# Side-chain swaps in a minibinder against a BFD domain protein

The target is a BFD domain protein, a (2Fe-2S)-binding domain protein from Gammaproteobacteria.

Target sequence: MCKKPDCVSAMQNLIAEVRKDFPFNVPEANICGISCIGCPKKLLEIVDTELCEWEVKLNDDVVPKLGEISRLGKLCKNVRRGLKRNGLVE

Starting sequence of the 88-residue minibinder: PEELLEKLRKMSVKEIRENPEEVLDIMEQIFFMMMDRLKAEGKMSPKRFRKLLYEINDLMSEFDENYEKMSKKELNKLWDKLYDFMQQ

Modelled complex:
């Protein structure tokens, strides 16, 4: 029996929070048609890929290490800064 | 991009502590300029973009978490890491 349910729950909560907060469902034209500073489309694609990969790993009973959760969280925080500069999040 | 790094090297500790968002914006701009260069050189792939994105985010996070207490020596070490990142 795995003794690290806190890490699985922490990763699940991070993924859920990012999917709620990030504009994954906004059409591509609206992302790049307003003000494109940097590559918000590519940033969203990478974050979505990272989230999907972890969802698969969690379904396969992979327990994330604390460092993996922290690094994903920091990536999402920095991507959010870029999204905010482009008016895509508040 | 070398001009942006030179701007960072010229900023005093006081300017950096007062303007951390400007510093983060400059680091982000350097990242995208590097990505454009690598794409033009035919050296960009989704895997490489992901790797470099994590690397610049590590540097940005080091700055964002520590800038209030970083000495000039520590800042110069961070700028040296950014320079090395830019040489990829």
């Amino acid at each position: 029996m795995c003794k690290k349910p806190d890490c699985v729950s922490a990763m699940q909560n991070l993924i859920a929070e990012v999917r709620k907060d990030f504009p994954f469902n906004v059409p591509e034209a609206n992302i790049c048609g307003i003000s494109c500073i940097g590559c918000p489309k590519k940033l969203l694609e990478i974050v979505d890929t990272e989230l999907c990969e972890w969802e698969v790993k969690l379904n396969d009973d992979v327990v994330p290490k604390l460092g993996e959760i922290s690094r994903l969280g920091k990536l999402c925080k920095n991507v959010r800064r870029g999204l905010k500069r482009n008016g895509l999040v508040e | 991009p070398e001009e942006l790094l030179e701007k960072l090297r010229k900023m005093s500790v006081k300017e950096i502590r007062e303007n951390p968002e400007e510093v983060l914006d400059i680091m982000e701009q350097i990242f995208f300029m590097m990505m454009d260069r690598l794409k033009a050189e035919g050296k960009m792939s989704p895997k490489r973009f992901r790797k470099l994105l994590y690397e610049i985010n590590d540097l940005m996070s080091e700055f964002d978490e520590n800038y209030e207490k970083m000495s000039k020596k520590e800042l110069n070490k961070l700028w040296d890491k950014l320079y090395d990142f830019m040489q990829q």

The site is largely helical. Target residues L43, I46 and L75 provide a hydrophobic surface, with the loop residues G38 and C39 at one edge. Around it lie the target's acidic E50 and E53, its polar N78, and its basic K42, R71, K74, K77, R81 and R85. The binder meets this surface with its third helix, which includes positions 21 to 39, and its fourth, which includes positions 49 to 65.

All structures and binding outcomes described here are computed rather than measured. Each candidate is made from the best design so far and compared with it.

## F32T

Binder F32 rests against the target's G38, C39 and L43, and the first candidate swaps it for threonine. Set against the starting design, its predicted binding is about the same, so F32 stays. The smaller T32 holds on to G38 alone, which suggests that the ring's other contacts add little.

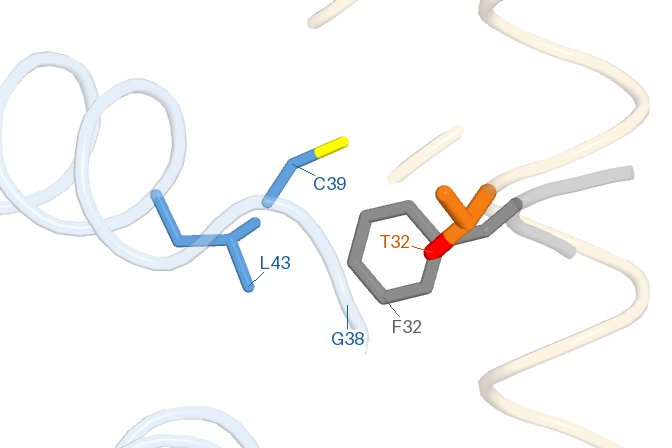
F32T beside target G38, C39 and L43, with the old side chain in gray, the new one in orange and target residues in blue. The close-ups each come from a single predicted structure, whose polar contacts are dashed; some don't hold up in repeat predictions, and the text doesn't count them.

## R50G

Binder R50 lies against target E50 and forms salt bridges with both E50 and E53. With R50G introduced, predicted affinity falls, and the swap is dropped. The candidate has no reliable placement on the target, so its contacts cannot be read. Glycine removes the charge that complements this acidic patch and may also loosen the fourth helix.

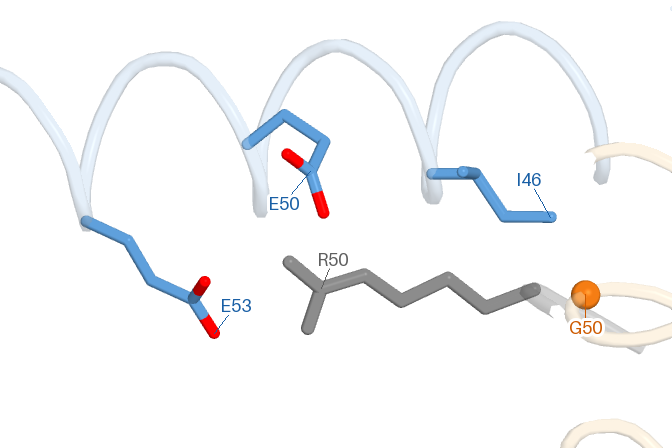
R50G with target I46, E50 and E53.

## N57S

Binder N57, on the fourth helix, sits against target L75 and N78. According to the prediction, N57S makes the binder far better at holding the target, and this candidate becomes the best design so far.

S57 still contacts L75 and now hydrogen-bonds to its backbone, while bonding to N78 through both its own side chain and its backbone. Nearby, binder S61 gains contact with target K74. The likely reason is that a short side chain lets the helices fit closely while placing a hydroxyl within reach of polar partners.

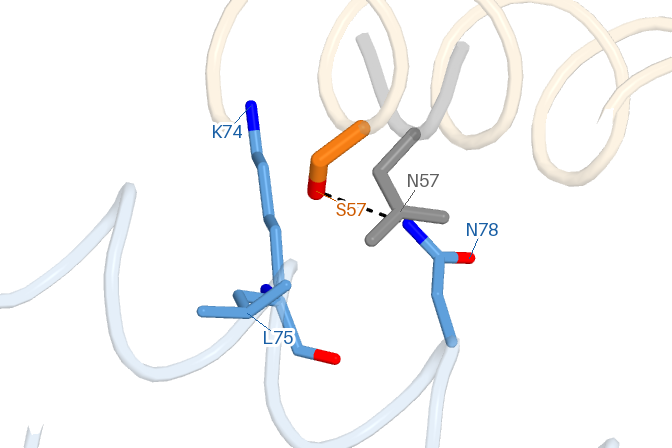
N57S with target K74, L75 and N78.

## E21L, D58E and S61L

Binder E21 contacts and pairs with target R81, D58 pairs with R71, and S61 touches K74 while hydrogen-bonding to N78. The computed effect of E21L, D58E and S61L together is strongly unfavorable, and none is kept. No dependable complex emerges. The leucines remove a charge and a hydroxyl, and glutamate lengthens the acid facing R71; any of these could contribute.

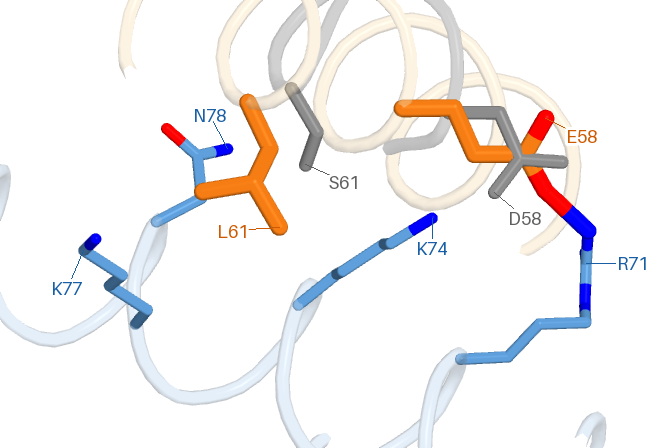
S61L and D58E with target R71, K74, K77 and N78.

## E21N, F49V and S57F

This candidate combines E21N, F49V and S57F, altering the binder's salt bridge to target R81, its contact with I46 and its hydrogen bonds to L75 and N78, respectively. Against the best design so far, its modelled binding is far inferior, and it is set aside. Its position on the target is uncertain. A phenyl ring plausibly crowds the space that serine occupies, although the other swaps may share responsibility.

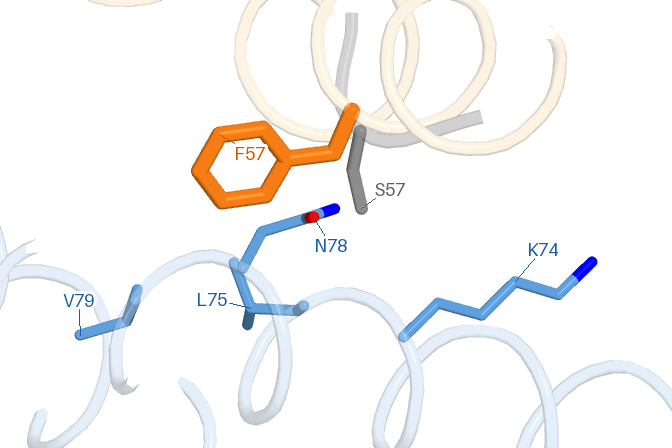
S57F with target K74, L75, N78 and V79.

## Y54E

Binder Y54 lies across target E50, R71 and L75 and hydrogen-bonds to E50. With Y54E in place, expected affinity drops sharply, so tyrosine remains.

E54 forms a salt bridge with R71, but it also brings a negative charge close to target E50 and gives up the ring's packing. These costs appear to outweigh both the new bridge and the contacts that binder F49, R50 and L53 gain with target K42, I46 and L43.

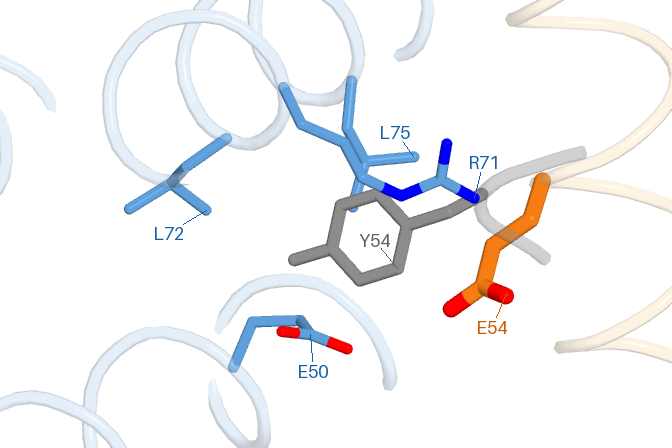
Y54E with target E50, R71, L72 and L75.

## L53A

Binder L53 packs against the target's hydrophobic I46 and L75. The prediction is that L53A makes the binder better at holding the target, and the swap is carried forward with N57S.

A53 only grazes those residues, but binder F49 gains contact with target K42, and binder R50 with I46. Trimming the leucine may let its neighbors settle closer, with alanine preserving the helix. A hydrophobic surface does not always call for a large partner.

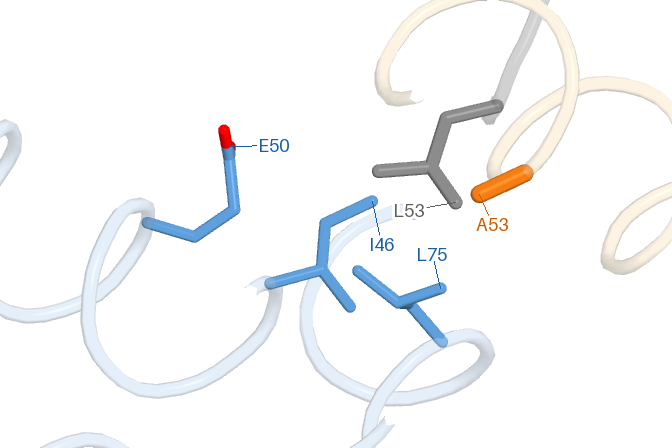
L53A with target I46, E50 and L75.

## L24M

Binder L24, on the third helix, leans on target R81. The computed effect of L24M on binding is essentially null, and leucine is retained. M24 makes the same contact, so either hydrophobic side chain seems able to lie along the arginine.

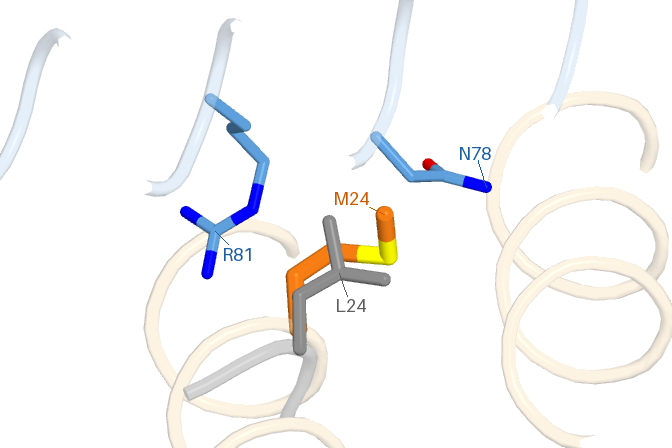
L24M with target N78 and R81.

## D25E, S57A and S61N

Binder D25 forms salt bridges with target R81 and R85, S57 bonds to L75 and N78, and S61 contacts K74 and N78. Compared with the best design so far, the candidate carrying D25E, S57A and S61N is predicted to bind far less well, and it is discarded.

E25 touches R85 but makes neither bridge, A57 meets L75 and N78 without hydrogen bonds, and N61 bonds to the backbone of K74. Binder D64 gains a bridge to R81, while binder E65 loses its bridge to K74 and R50 its contact with I46. The lost polar contacts probably matter, but this candidate cannot separate the swaps.

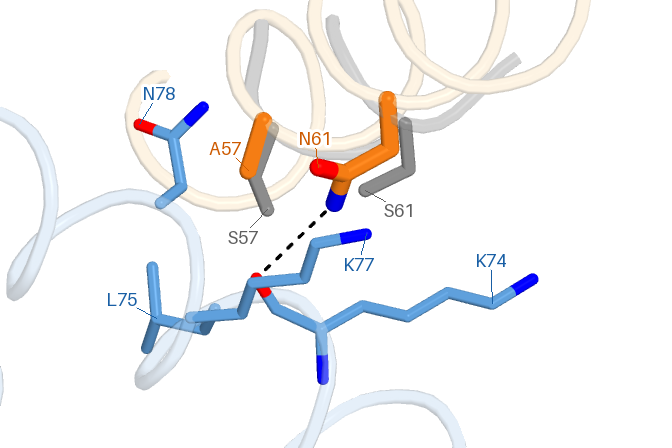
S57A and S61N with target K74, L75, K77 and N78.

## Y54E alongside A53

With alanine now next to it, binder Y54 still spans target E50, R71 and L75. When Y54E is introduced here, predicted affinity falls steeply, and the swap is again rejected. This time the binder cannot be placed with confidence. The smaller neighbor evidently does not make up for exchanging the ring for an acid near target E50.

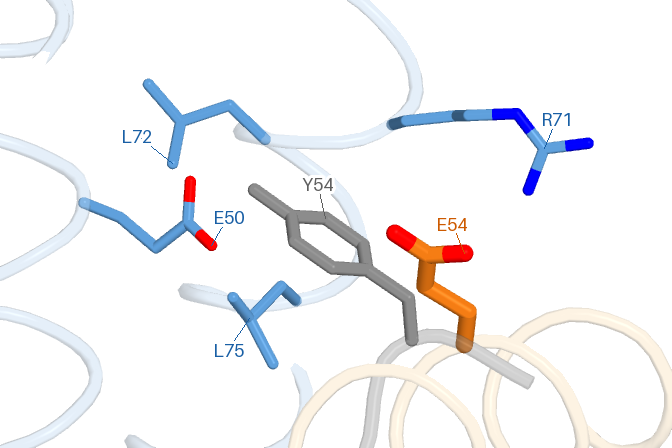
Y54E in the A53 design, with target E50, R71, L72 and L75.

## D25G, M35V and K39E

On the binder's third helix, D25 pairs with target R81 and R85, whereas M35 and K39 have no consistent partner. According to the prediction, D25G, M35V and K39E together improve the binder's hold, and all three enter the best design so far.

G25 only brushes R85 and V35 only brushes K42, but E39 forms a salt bridge with K42. Binder E28 gains packing against R81 and D64 a bridge to it, while R50 loses its bridge to target E53. Charge reversal is an attractive explanation, since K39 lies near the like-charged K42 in the starting design, but no candidate isolates it.

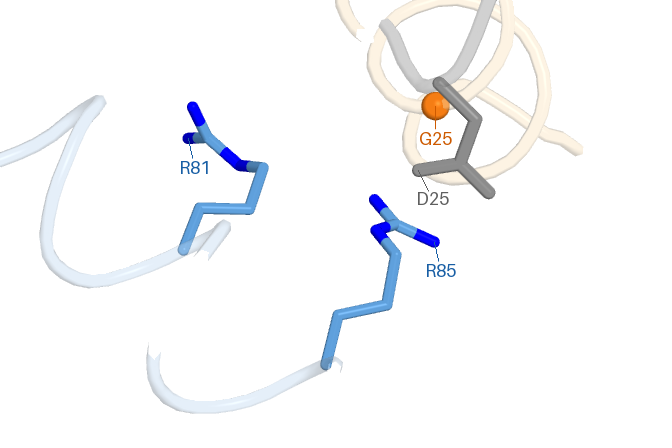
D25G with target R81 and R85.

## L24G, Y54F and D58L

Binder L24 touches target R81, Y54 packs across E50, R71 and L75 with a hydrogen bond to E50, and D58 pairs with R71. The modelled effect of L24G, Y54F and D58L is highly unfavorable, and the design stays as it is. No trustworthy arrangement is available to inspect. A packing side chain, a hydroxyl and a charge disappear together, so the value of the tyrosine hydroxyl alone remains unknown.

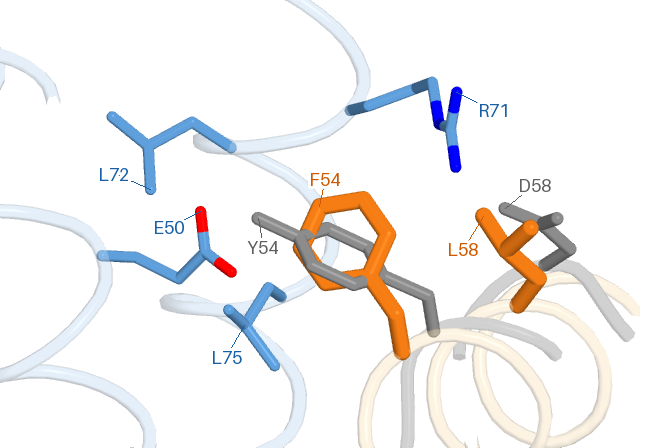
Y54F and D58L with target E50, R71, L72 and L75.

## S57R

Binder S57 now hydrogen-bonds to the backbone of target K74 as well as to that of L75 and to N78. The S57R candidate is set against the best design so far, and its predicted binding is far inferior, so serine stays. No convincing bound position is found. Arginine is probably too long for this space, and it brings positive charge toward an already basic helix.

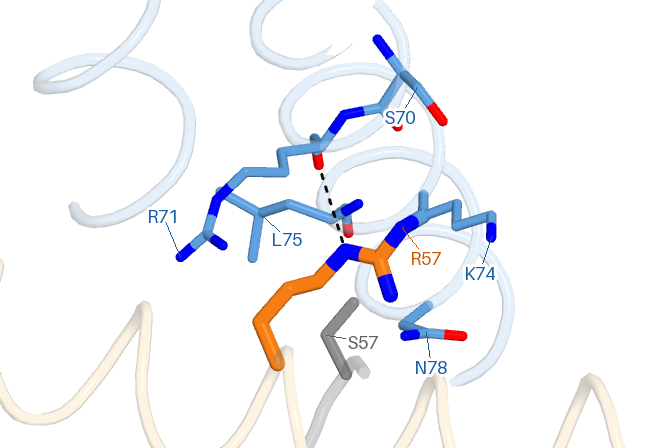
S57R with target S70, R71, K74, L75 and N78.

## F32Q

Binder F32 continues to cover target G38, C39 and L43. With F32Q introduced, computed affinity holds roughly steady, and the swap is not adopted.

Q32 lies along target I37, G38 and C39 and hydrogen-bonds to the G38 backbone. Binder F31 picks up C39 and L43, E21 gains a bridge to R85, and E28 loses its packing on R81. These changes seem to balance, consistent with a position that tolerates polar as well as aromatic residues.

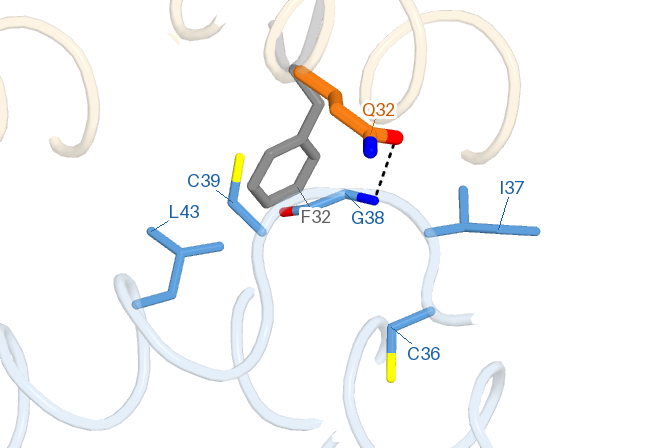
F32Q with target C36, I37, G38, C39 and L43.

## S57D

This candidate puts aspartate in place of binder S57, the partner of target K74, L75 and N78. S57D is predicted to make the binder far worse at holding the target, and it is not kept. The bound geometry is unresolved. Although an acid might seem suited to a basic helix, aspartate is larger than serine and its carboxylate cannot donate a hydrogen bond to a backbone carbonyl, which may explain the loss.

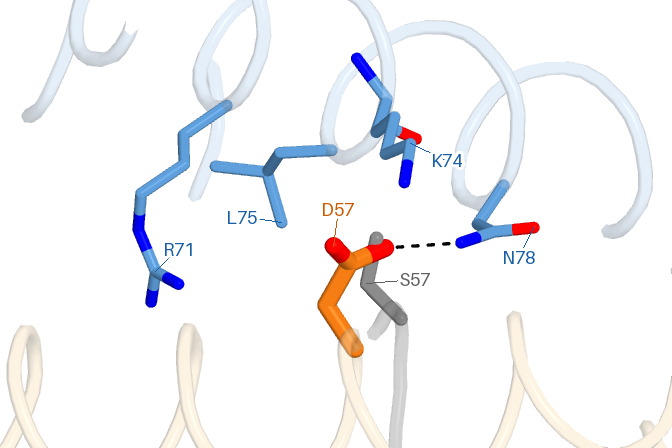
S57D with target R71, K74, L75 and N78.

## E21G, A53G and S57M

Binder E21 pairs with target R81, A53 lightly touches L75, and S57 bonds to K74, L75 and N78. The expected effect of E21G, A53G and S57M on binding is strongly unfavorable, and the candidate goes no further.

M57 reaches target I46, L75, N78 and V79 but makes no hydrogen bonds, and the glycines scarcely meet the target. Along the third helix, binder L24 moves from R81 to R85, E28 trades packing on R81 for a hydrogen bond to N86, F31 reaches I46, and E39 loses K42. Methionine may shift the binder, or the glycines may weaken its helices; their shares cannot be assigned.

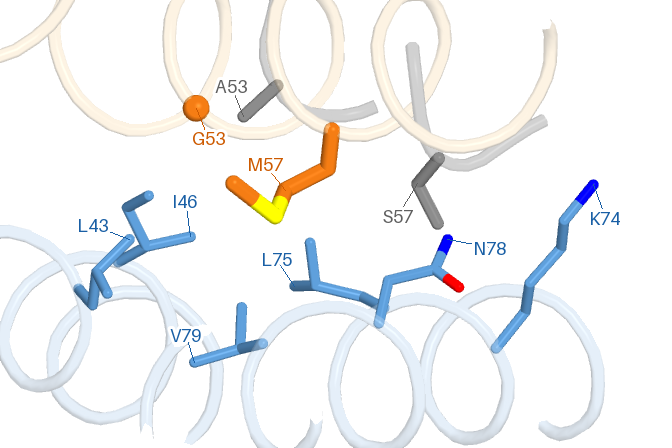
S57M and A53G with target L43, I46, K74, L75, N78 and V79.

## S57A

S57A removes only the hydroxyl from the binder residue that bonds to target K74, L75 and N78. Relative to the best design so far, its modelled binding is far weaker, and serine is retained.

A57 keeps its backbone hydrogen bond to N78 and rests against that residue, but the side-chain bonds are gone. The bridges from binder D58 to R71 and E65 to K74 also vanish, though E28 gains a bond to the target's G82 backbone and R50 recovers its bridge to E53. Small size alone therefore appears insufficient without the hydroxyl.

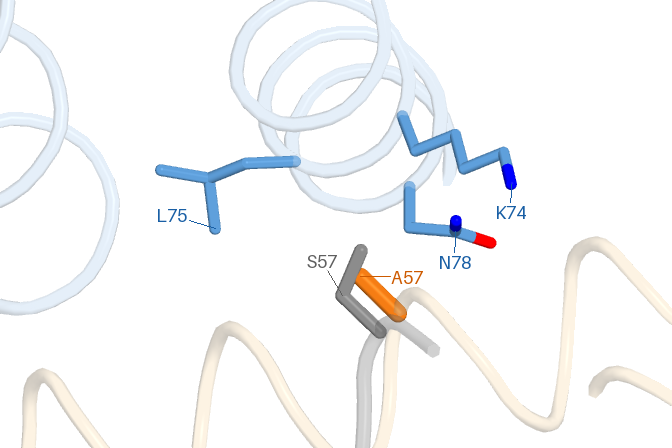
S57A with target K74, L75 and N78.

## N57S, L53A, D25G, M35V and K39E together

The best design overall carries these five swaps. It is predicted to bind far better than the starting design, and its interface is modelled with confidence.

Final sequence: PEELLEKLRKMSVKEIRENPEEVLGIMEQIFFMMVDRLEAEGKMSPKRFRKLAYEISDLMSEFDENYEKMSKKELNKLWDKLYDFMQQ

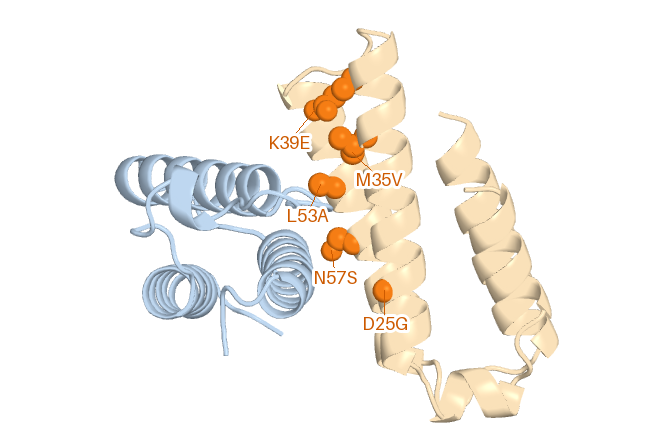
The whole final complex, with the target in pale blue, the binder in pale orange and the side chains that differ from the start as orange spheres.

Against this target, the predictions favor a close-fitting fourth helix with serine at binder position 57, small and able to hydrogen-bond to target N78 and the backbone of K74 and L75. They favor tyrosine at 54, spanning target E50, R71 and L75, and alanine over leucine at 53. Arginine at 50 complements target E50, while binder F49 covers K42 and I46, and M60 and S61 meet N78.

Around this center, the favored design answers the target's basic residues with acids: binder E21 faces R81, E28 faces R85, E39 faces K42, D58 faces R71, D64 faces K77 and R81, and E65 faces K74. These pairs are not tested singly, and the bridges of D25 prove dispensable in one combination. There is more latitude at binder position 32, which accepts threonine or glutamine, and at 24, which accepts methionine.

The predictions argue against bulk, charge or loss of the hydroxyl at binder position 57, glutamate at 54 and glycine at 50. Extra contacts elsewhere do not rescue the modelled binding of any candidate that gives up S57 or Y54.